Mutating a minibinder against an HK97 gp10 family phage protein

An exposed β-strand is a demanding thing to bind: its backbone needs hydrogen-bond partners in register, while the side chains around it need neighbours of suitable shape and charge. This site, on an HK97 gp10 family phage protein from Eubacteriales, combined such strands with greasy helical surfaces and a scattering of lysines and arginines. All structures and binding outcomes here came from computational prediction, and none was measured in an experiment.

Target sequence, possibly one domain of the protein: MKIKVTLDKASVNKAIQQVQQFKEQLHRKNEIFAHRLAEMGARDINTQLQAISGKISHDEPIGTAYIENTNLYSAVRLKIVVASGMILFVEFGTGIKYAGTQNPKAGELGMGPGTYPGKGHWDDPNGWSYQDASGVWHHTYGIRAQMPMYNASQKMIEQVLSLAKEVFHD

Starting 63-residue binder: MSIEVTISEEVLKEIKKNIKKAEKAVYKAIKLLKKLGAPEAEIKIKIDEDGKIVISITVESKN

In the starting model, the binder's first strand paired with the target's backbone from Val76 to Val82, and its second strand paired with target Met1 to Val5. Its helix lay along the target's helical stretch from Val12 to His27. Each variant was made from the working design, the best one up to that point, and compared with it. All mutations were in the binder.

1. Carrying glutamate 42 to tryptophan and lysine 44 to aspartate, the complex was predicted to be more stable than the starting one. Both positions lay on the second strand. Glu42 had touched only target Lys2, whereas the broad tryptophan ring covered target Lys2, Ile3 and Lys4. Lys44 had held its positive charge near target Lys2, and aspartate kept that contact without the like-charge pairing. Added surface or relieved repulsion could each have helped. Both mutations entered the working design.

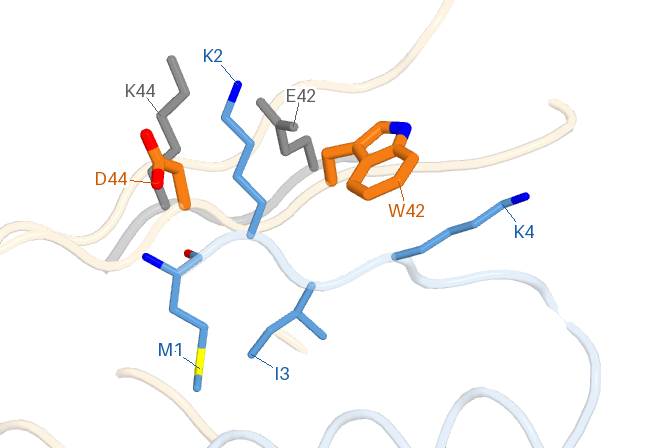
Glutamate 42 to tryptophan and lysine 44 to aspartate beside target Met1, Lys2, Ile3 and Lys4, with old side chains gray, new ones orange and target residues blue. Only one of the repeated predictions is pictured each time, with dashes for its possible hydrogen bonds; the text goes by what most predictions agree on, which may be fewer bonds.

2. Changing glutamate 9 to serine weakened the predicted affinity for the target. Neither side chain at this helix position made a lasting contact with the target, so the contacts did not explain the loss. Glu9 stayed.

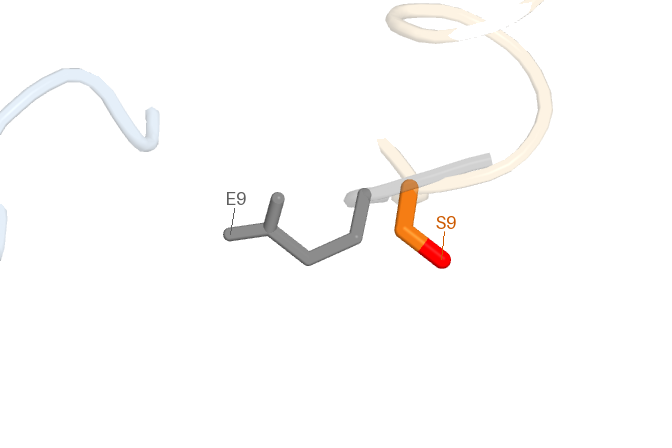
Glutamate 9 to serine, with no target residue near enough to draw.

3. It seemed that isoleucine 30 to leucine left the computed affinity higher. On the binder's helix, Ile30 had rested against target Val12, and leucine reached target Leu7 as well. Nearby, binder Leu33 traded target Leu7 for Val5. Leucine is the same size as isoleucine but branches farther from the backbone, which probably suited this nonpolar patch better. The mutation was carried forward.

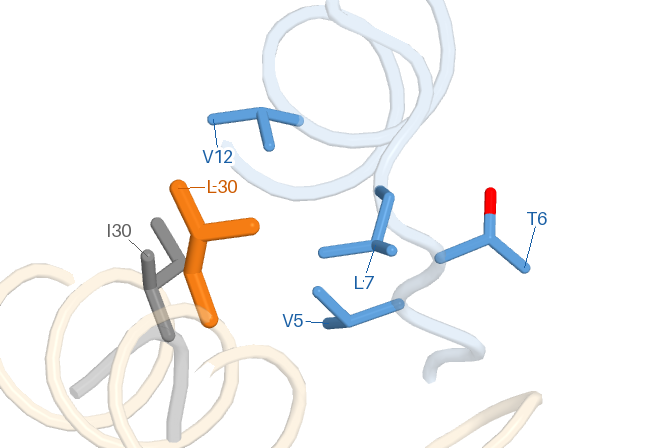
Isoleucine 30 to leucine among target Val5, Thr6, Leu7 and Val12.

4. Modeled next were glutamate 4 to aspartate, leucine 30 to valine and tryptophan 42 to glutamate, which together appeared to leave binding about the same. The shorter Asp4, on the first strand, lost the salt bridge to target Arg77. Val30 only grazed the patch that leucine had occupied, and Glu42 touched just target Lys2. The thinner contacts did not account for the even result, a reminder that a visible interaction need not be an essential one. The working design was unchanged.

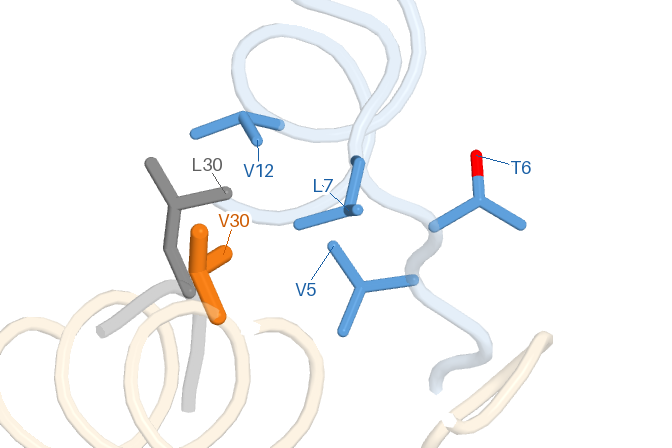
Leucine 30 to valine near target Val5, Thr6, Leu7 and Val12.

5. In the lysine 16 to aspartate variant, the binder's predicted hold on the target was stronger. Lys16, on the helix, had made no persistent contact, while aspartate came just within reach of target Lys23. Replacing a positive charge with a negative one near a lysine was the likely benefit, since charges act on each other without close packing. Asp16 was kept.

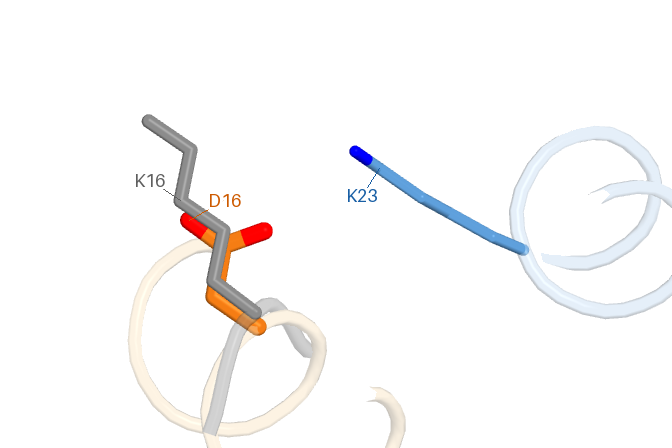
Lysine 16 to aspartate beside target Lys23.

6. With isoleucine 3 to valine, leucine 12 to asparagine and isoleucine 45 to methionine, the complex was predicted to be far less stable. The variant could not be placed reliably on the target, so only the old contacts offered clues. Binder Ile3 had nestled among target Ile80, Met149, Ser153 and Met156, and Ile45 had met target Phe22, each also pairing through its backbone. Leu12 had only brushed target His27 and Asn30. Reshaping nonpolar anchors on both strands may have been too much, but no single mutation could be blamed. All were discarded.

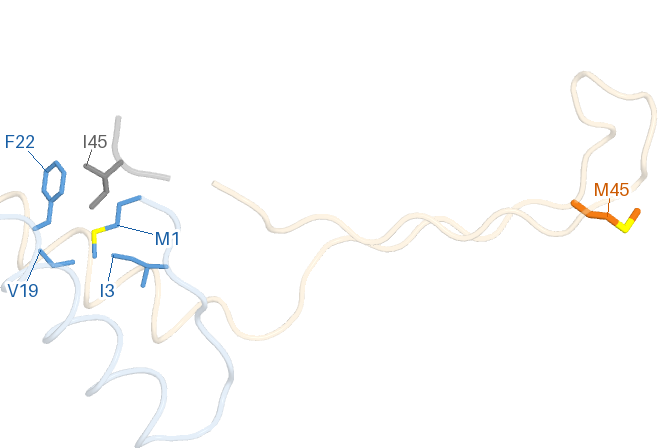
Isoleucine 45 to methionine with target Met1, Ile3, Val19 and Phe22, the variant overlaid on the earlier design's pose.

7. Together, glutamate 23 to leucine, leucine 32 to lysine and tryptophan 42 to threonine greatly weakened the predicted affinity. Binder Glu23 had lain against target Ile16 and Val19 and hydrogen-bonded to Gln20. Leucine could not make that bond and hardly met the target, and binder Val26 and Tyr27 also lost target Ile16. Thr42 retained only target Lys2, while helix position 32 stayed clear of the interface. Since an earlier variant had tolerated losing Trp42, the loosened helix was a plausible cause, though an unproven one. Nothing was kept.

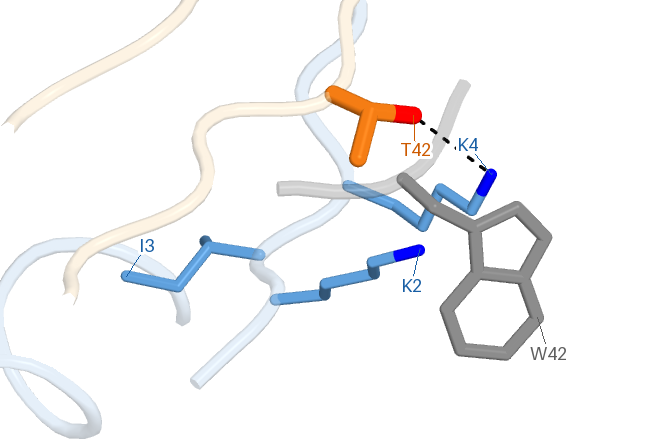
Tryptophan 42 to threonine beside target Lys2, Ile3 and Lys4.

8. Isoleucine 3 to methionine with proline 39 to isoleucine seemed to leave the computed affinity much lower. The binder settled in a different position. Its Met3 lost both the backbone bond to target Ile80 and the surrounding pocket, ending up faintly touching target Leu7. In the loop, Pro39 had skimmed target Thr6, but Ile39 met target Phe168. Losing either a β-branched strand anchor or a rigid loop residue could have caused the rearrangement. The pair was dropped.

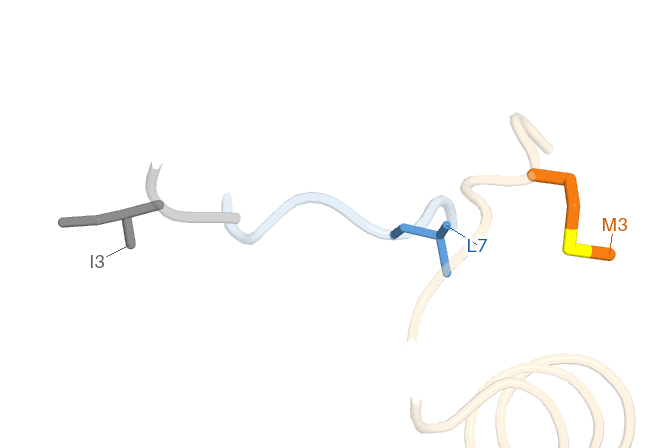
Isoleucine 3 to methionine near target Leu7, with the old binder overlaid on the new pose.

9. Threonine 6 to glutamate, leucine 12 to tyrosine and isoleucine 47 to valine were modeled together and appeared to enhance binding. Where Leu12 had made only glancing contact from the helix, tyrosine lay against target His27 and Ala75 and hydrogen-bonded to the backbone of target Val76. Glu6 kept the first strand's contact with target Arg77 and brought a complementary charge, although no salt bridge was seen. Val47, on the second strand, gave up target Phe168 and lightly touched Phe22 and Leu26. Tyrosine made the most visible addition, but its effect was not isolated. All three joined the working design.

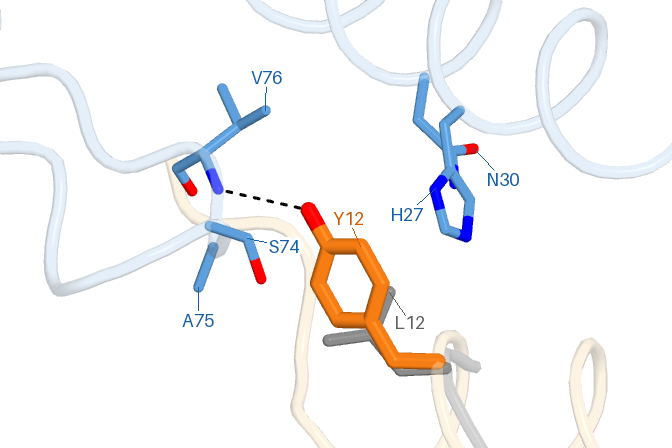
Leucine 12 to tyrosine among target His27, Asn30, Ser74, Ala75 and Val76.

10. In the alanine 22 to phenylalanine variant, the predicted hold on the target was weaker. Ala22, on the helix, had touched target Val19, and the ring added target Met1 and Phe22. However, binder Ile45 exchanged target Phe22 for Met1, binder Tyr12 lost its hydrogen bond, and binder Tyr27 lost target Val12. The bulky ring probably crowded an already fitted region, gaining contacts at the expense of others. Alanine stayed.

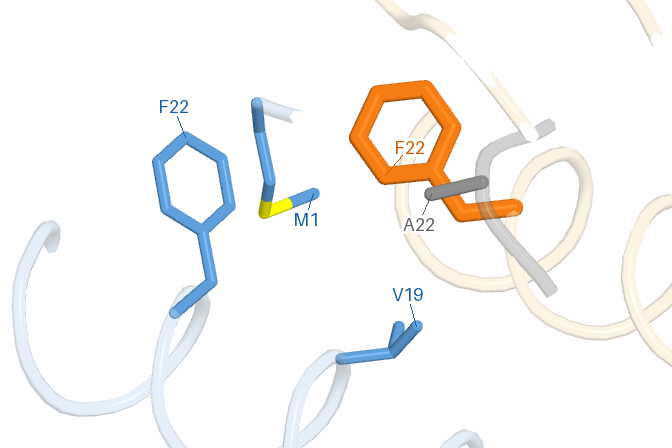
Alanine 22 to phenylalanine against target Met1, Val19 and Phe22.

11. Carrying valine 26 to isoleucine, tryptophan 42 to glutamate and isoleucine 57 to leucine, the complex was predicted to be about as stable as the working design's. Ile26 touched target Ala15 and Ile16 just as valine had, and position 57, on the third strand, remained away from the target. Glu42 covered less surface than tryptophan but formed a salt bridge with target Lys2. That may have offset the lost packing, along with the lost hydrogen bond from binder Tyr12 and the nonpolar contacts of binder Glu23. The mutations were not adopted.

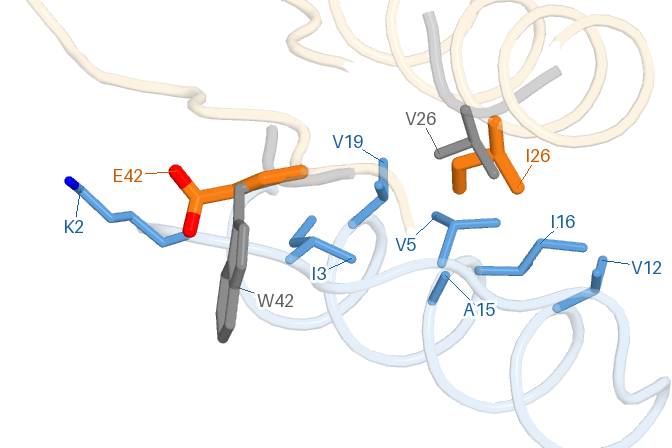
Valine 26 to isoleucine and tryptophan 42 to glutamate with target Lys2, Ile3, Val5, Val12, Ala15, Ile16 and Val19.

12. Combining isoleucine 7 to phenylalanine, tyrosine 27 to arginine and tryptophan 42 to glutamate weakened the predicted affinity. In the loop after the first strand, Phe7 exchanged target Ala34 for Phe33 and lost the backbone bond to target Val76. On the helix, Tyr27 had covered target Val12 and Ile16, whereas arginine scarcely reached Ile16. Binder Glu42 and Asp44 both formed salt bridges with target Lys2. Because Glu42 had appeared in variants that held level, positions 7 and 27 were the likelier sources of the loss. The variant was set aside.

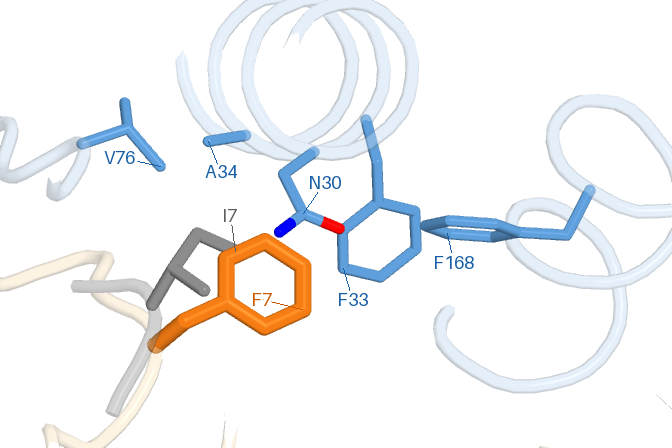
Isoleucine 7 to phenylalanine among target Asn30, Phe33, Ala34, Val76 and Phe168.

13. It seemed that proline 39 to serine, isoleucine 45 to leucine and lysine 46 to tyrosine left the computed affinity far lower. No dependable binding arrangement emerged. Pro39 and Lys46 had been marginal contacts, near target Thr6 and Phe22 respectively, while Ile45 had bonded to the backbone of target Met1 and leaned on Phe22. A looser loop and leucine's weaker preference for strands might have unsettled the second strand. None of the mutations was retained.

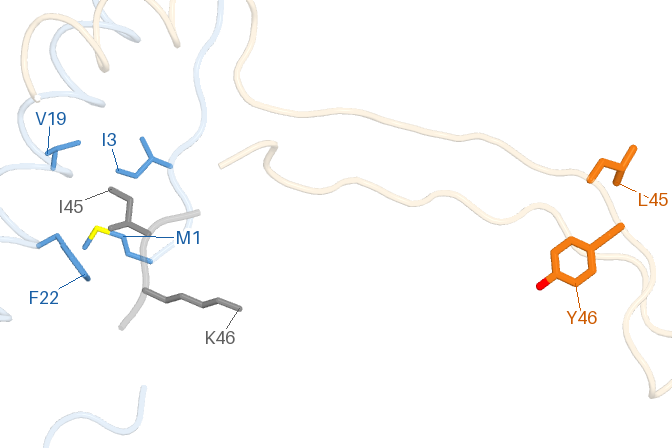
Isoleucine 45 to leucine and lysine 46 to tyrosine with target Met1, Ile3, Val19 and Phe22, the variant overlaid on the earlier design's pose.

14. The model with valine 5 to glutamine, aspartate 44 to proline and lysine 46 to phenylalanine indicated severely impaired binding. The binder's placement was again uncertain. Its Val5 had fitted against target Ala34 and Ala38 while pairing with Leu78, a nonpolar setting poorly suited to glutamine. Proline, which lacks a backbone NH and disrupts strands, replaced the aspartate beside target Lys2. Either could have been damaging, and the part played by Phe46 was unknown. The working design stood.

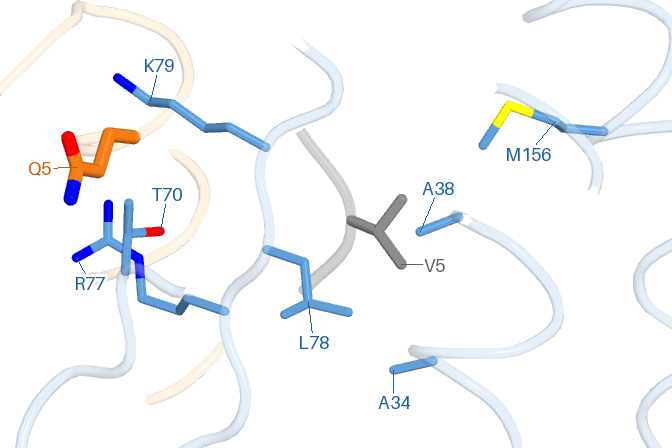
Valine 5 to glutamine with target Ala34, Ala38, Thr70, Arg77, Leu78, Lys79 and Met156, the variant overlaid on the earlier design's pose.

15. In the lysine 35 to glutamate variant, the predicted hold on the target was much weaker. The binder moved, and its Tyr27 lost target Val12, yet neither residue at position 35 consistently touched the target. The contacts left so large an effect unexplained. One possibility is that a negative charge near the helix's C-terminal end disfavored the binder's own fold. Lys35 stayed.

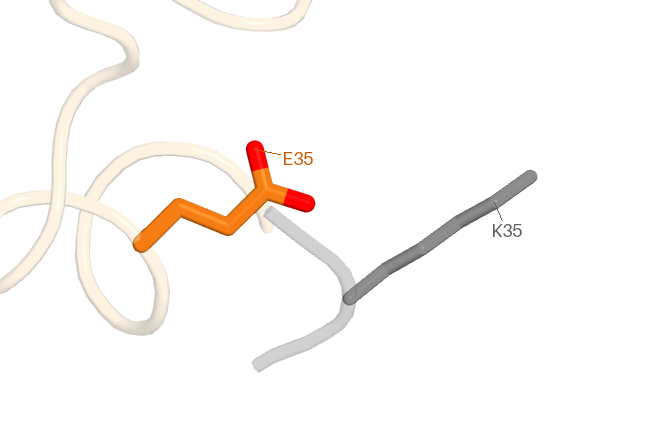
Lysine 35 to glutamate, with the old binder overlaid on the new pose and no target residue near enough to draw.

16. With glutamate 4 to glutamine, aspartate 16 to proline and lysine 46 to leucine, the complex was predicted to be far less stable. The prediction gave no trustworthy placement. In the working design, binder Glu4 had formed a salt bridge with target Arg77, and Asp16 by now had one with target Lys23. The variant removed both charges and put proline inside the helix. Losing the Arg77 bridge had been tolerated before, which cast more suspicion on proline, although Lys46 had also changed in other poorly placed variants. These mutations were discarded.

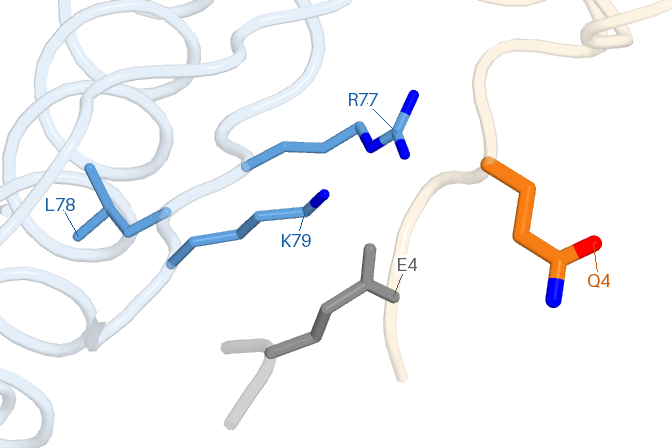
Glutamate 4 to glutamine beside target Arg77, Leu78 and Lys79, the variant overlaid on the earlier design's pose.

The best design overall was variant 9, with Glu6, Tyr12, Asp16, Leu30, Trp42, Asp44 and Val47 replacing the starting residues. It was predicted to bind far better than the starting design, and its interface was modeled with confidence.

Final sequence: MSIEVEISEEVYKEIDKNIKKAEKAVYKALKLLKKLGAPEAWIDIKVDEDGKIVISITVESKN

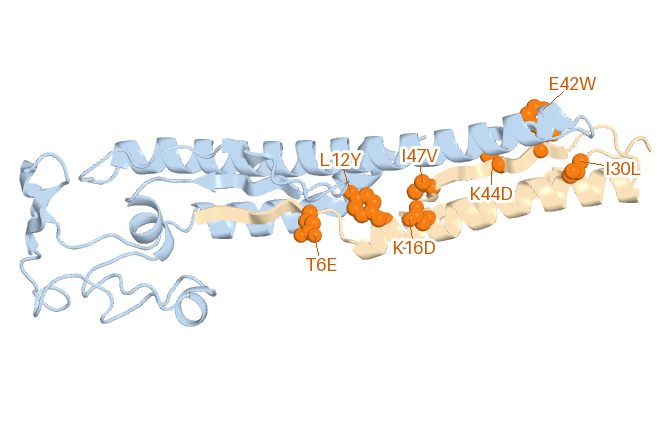
The whole final complex, with the target pale blue, the binder pale orange and the side chains that differ from the start shown as orange spheres.

For this target, the predictions favored a binder that paired with both exposed strands, through its positions 1, 3, 5 and 7 on one side and 41, 43 and 45 on the other. The β-branched, nonpolar Ile3, Val5, Ile7 and Ile45 are best preserved, although they were only changed alongside other residues. On the binder's helix, the models favored a small residue at 22, leucine over isoleucine at 30, and an acidic residue at 16 facing target Lys23. The best design also had binder Tyr12 and Glu23 supplying hydrogen bonds and Tyr27 covering nonpolar surface. Opposite target Lys2, it had aspartate at 44, while either tryptophan or glutamate appeared workable at 42.

The predictions argued against extra bulk at binder position 22 and, less directly, against proline within the helix or strands and polar replacements for nonpolar anchors. They also favored keeping binder Glu9 and Lys35, which mattered despite making no lasting contact with the target.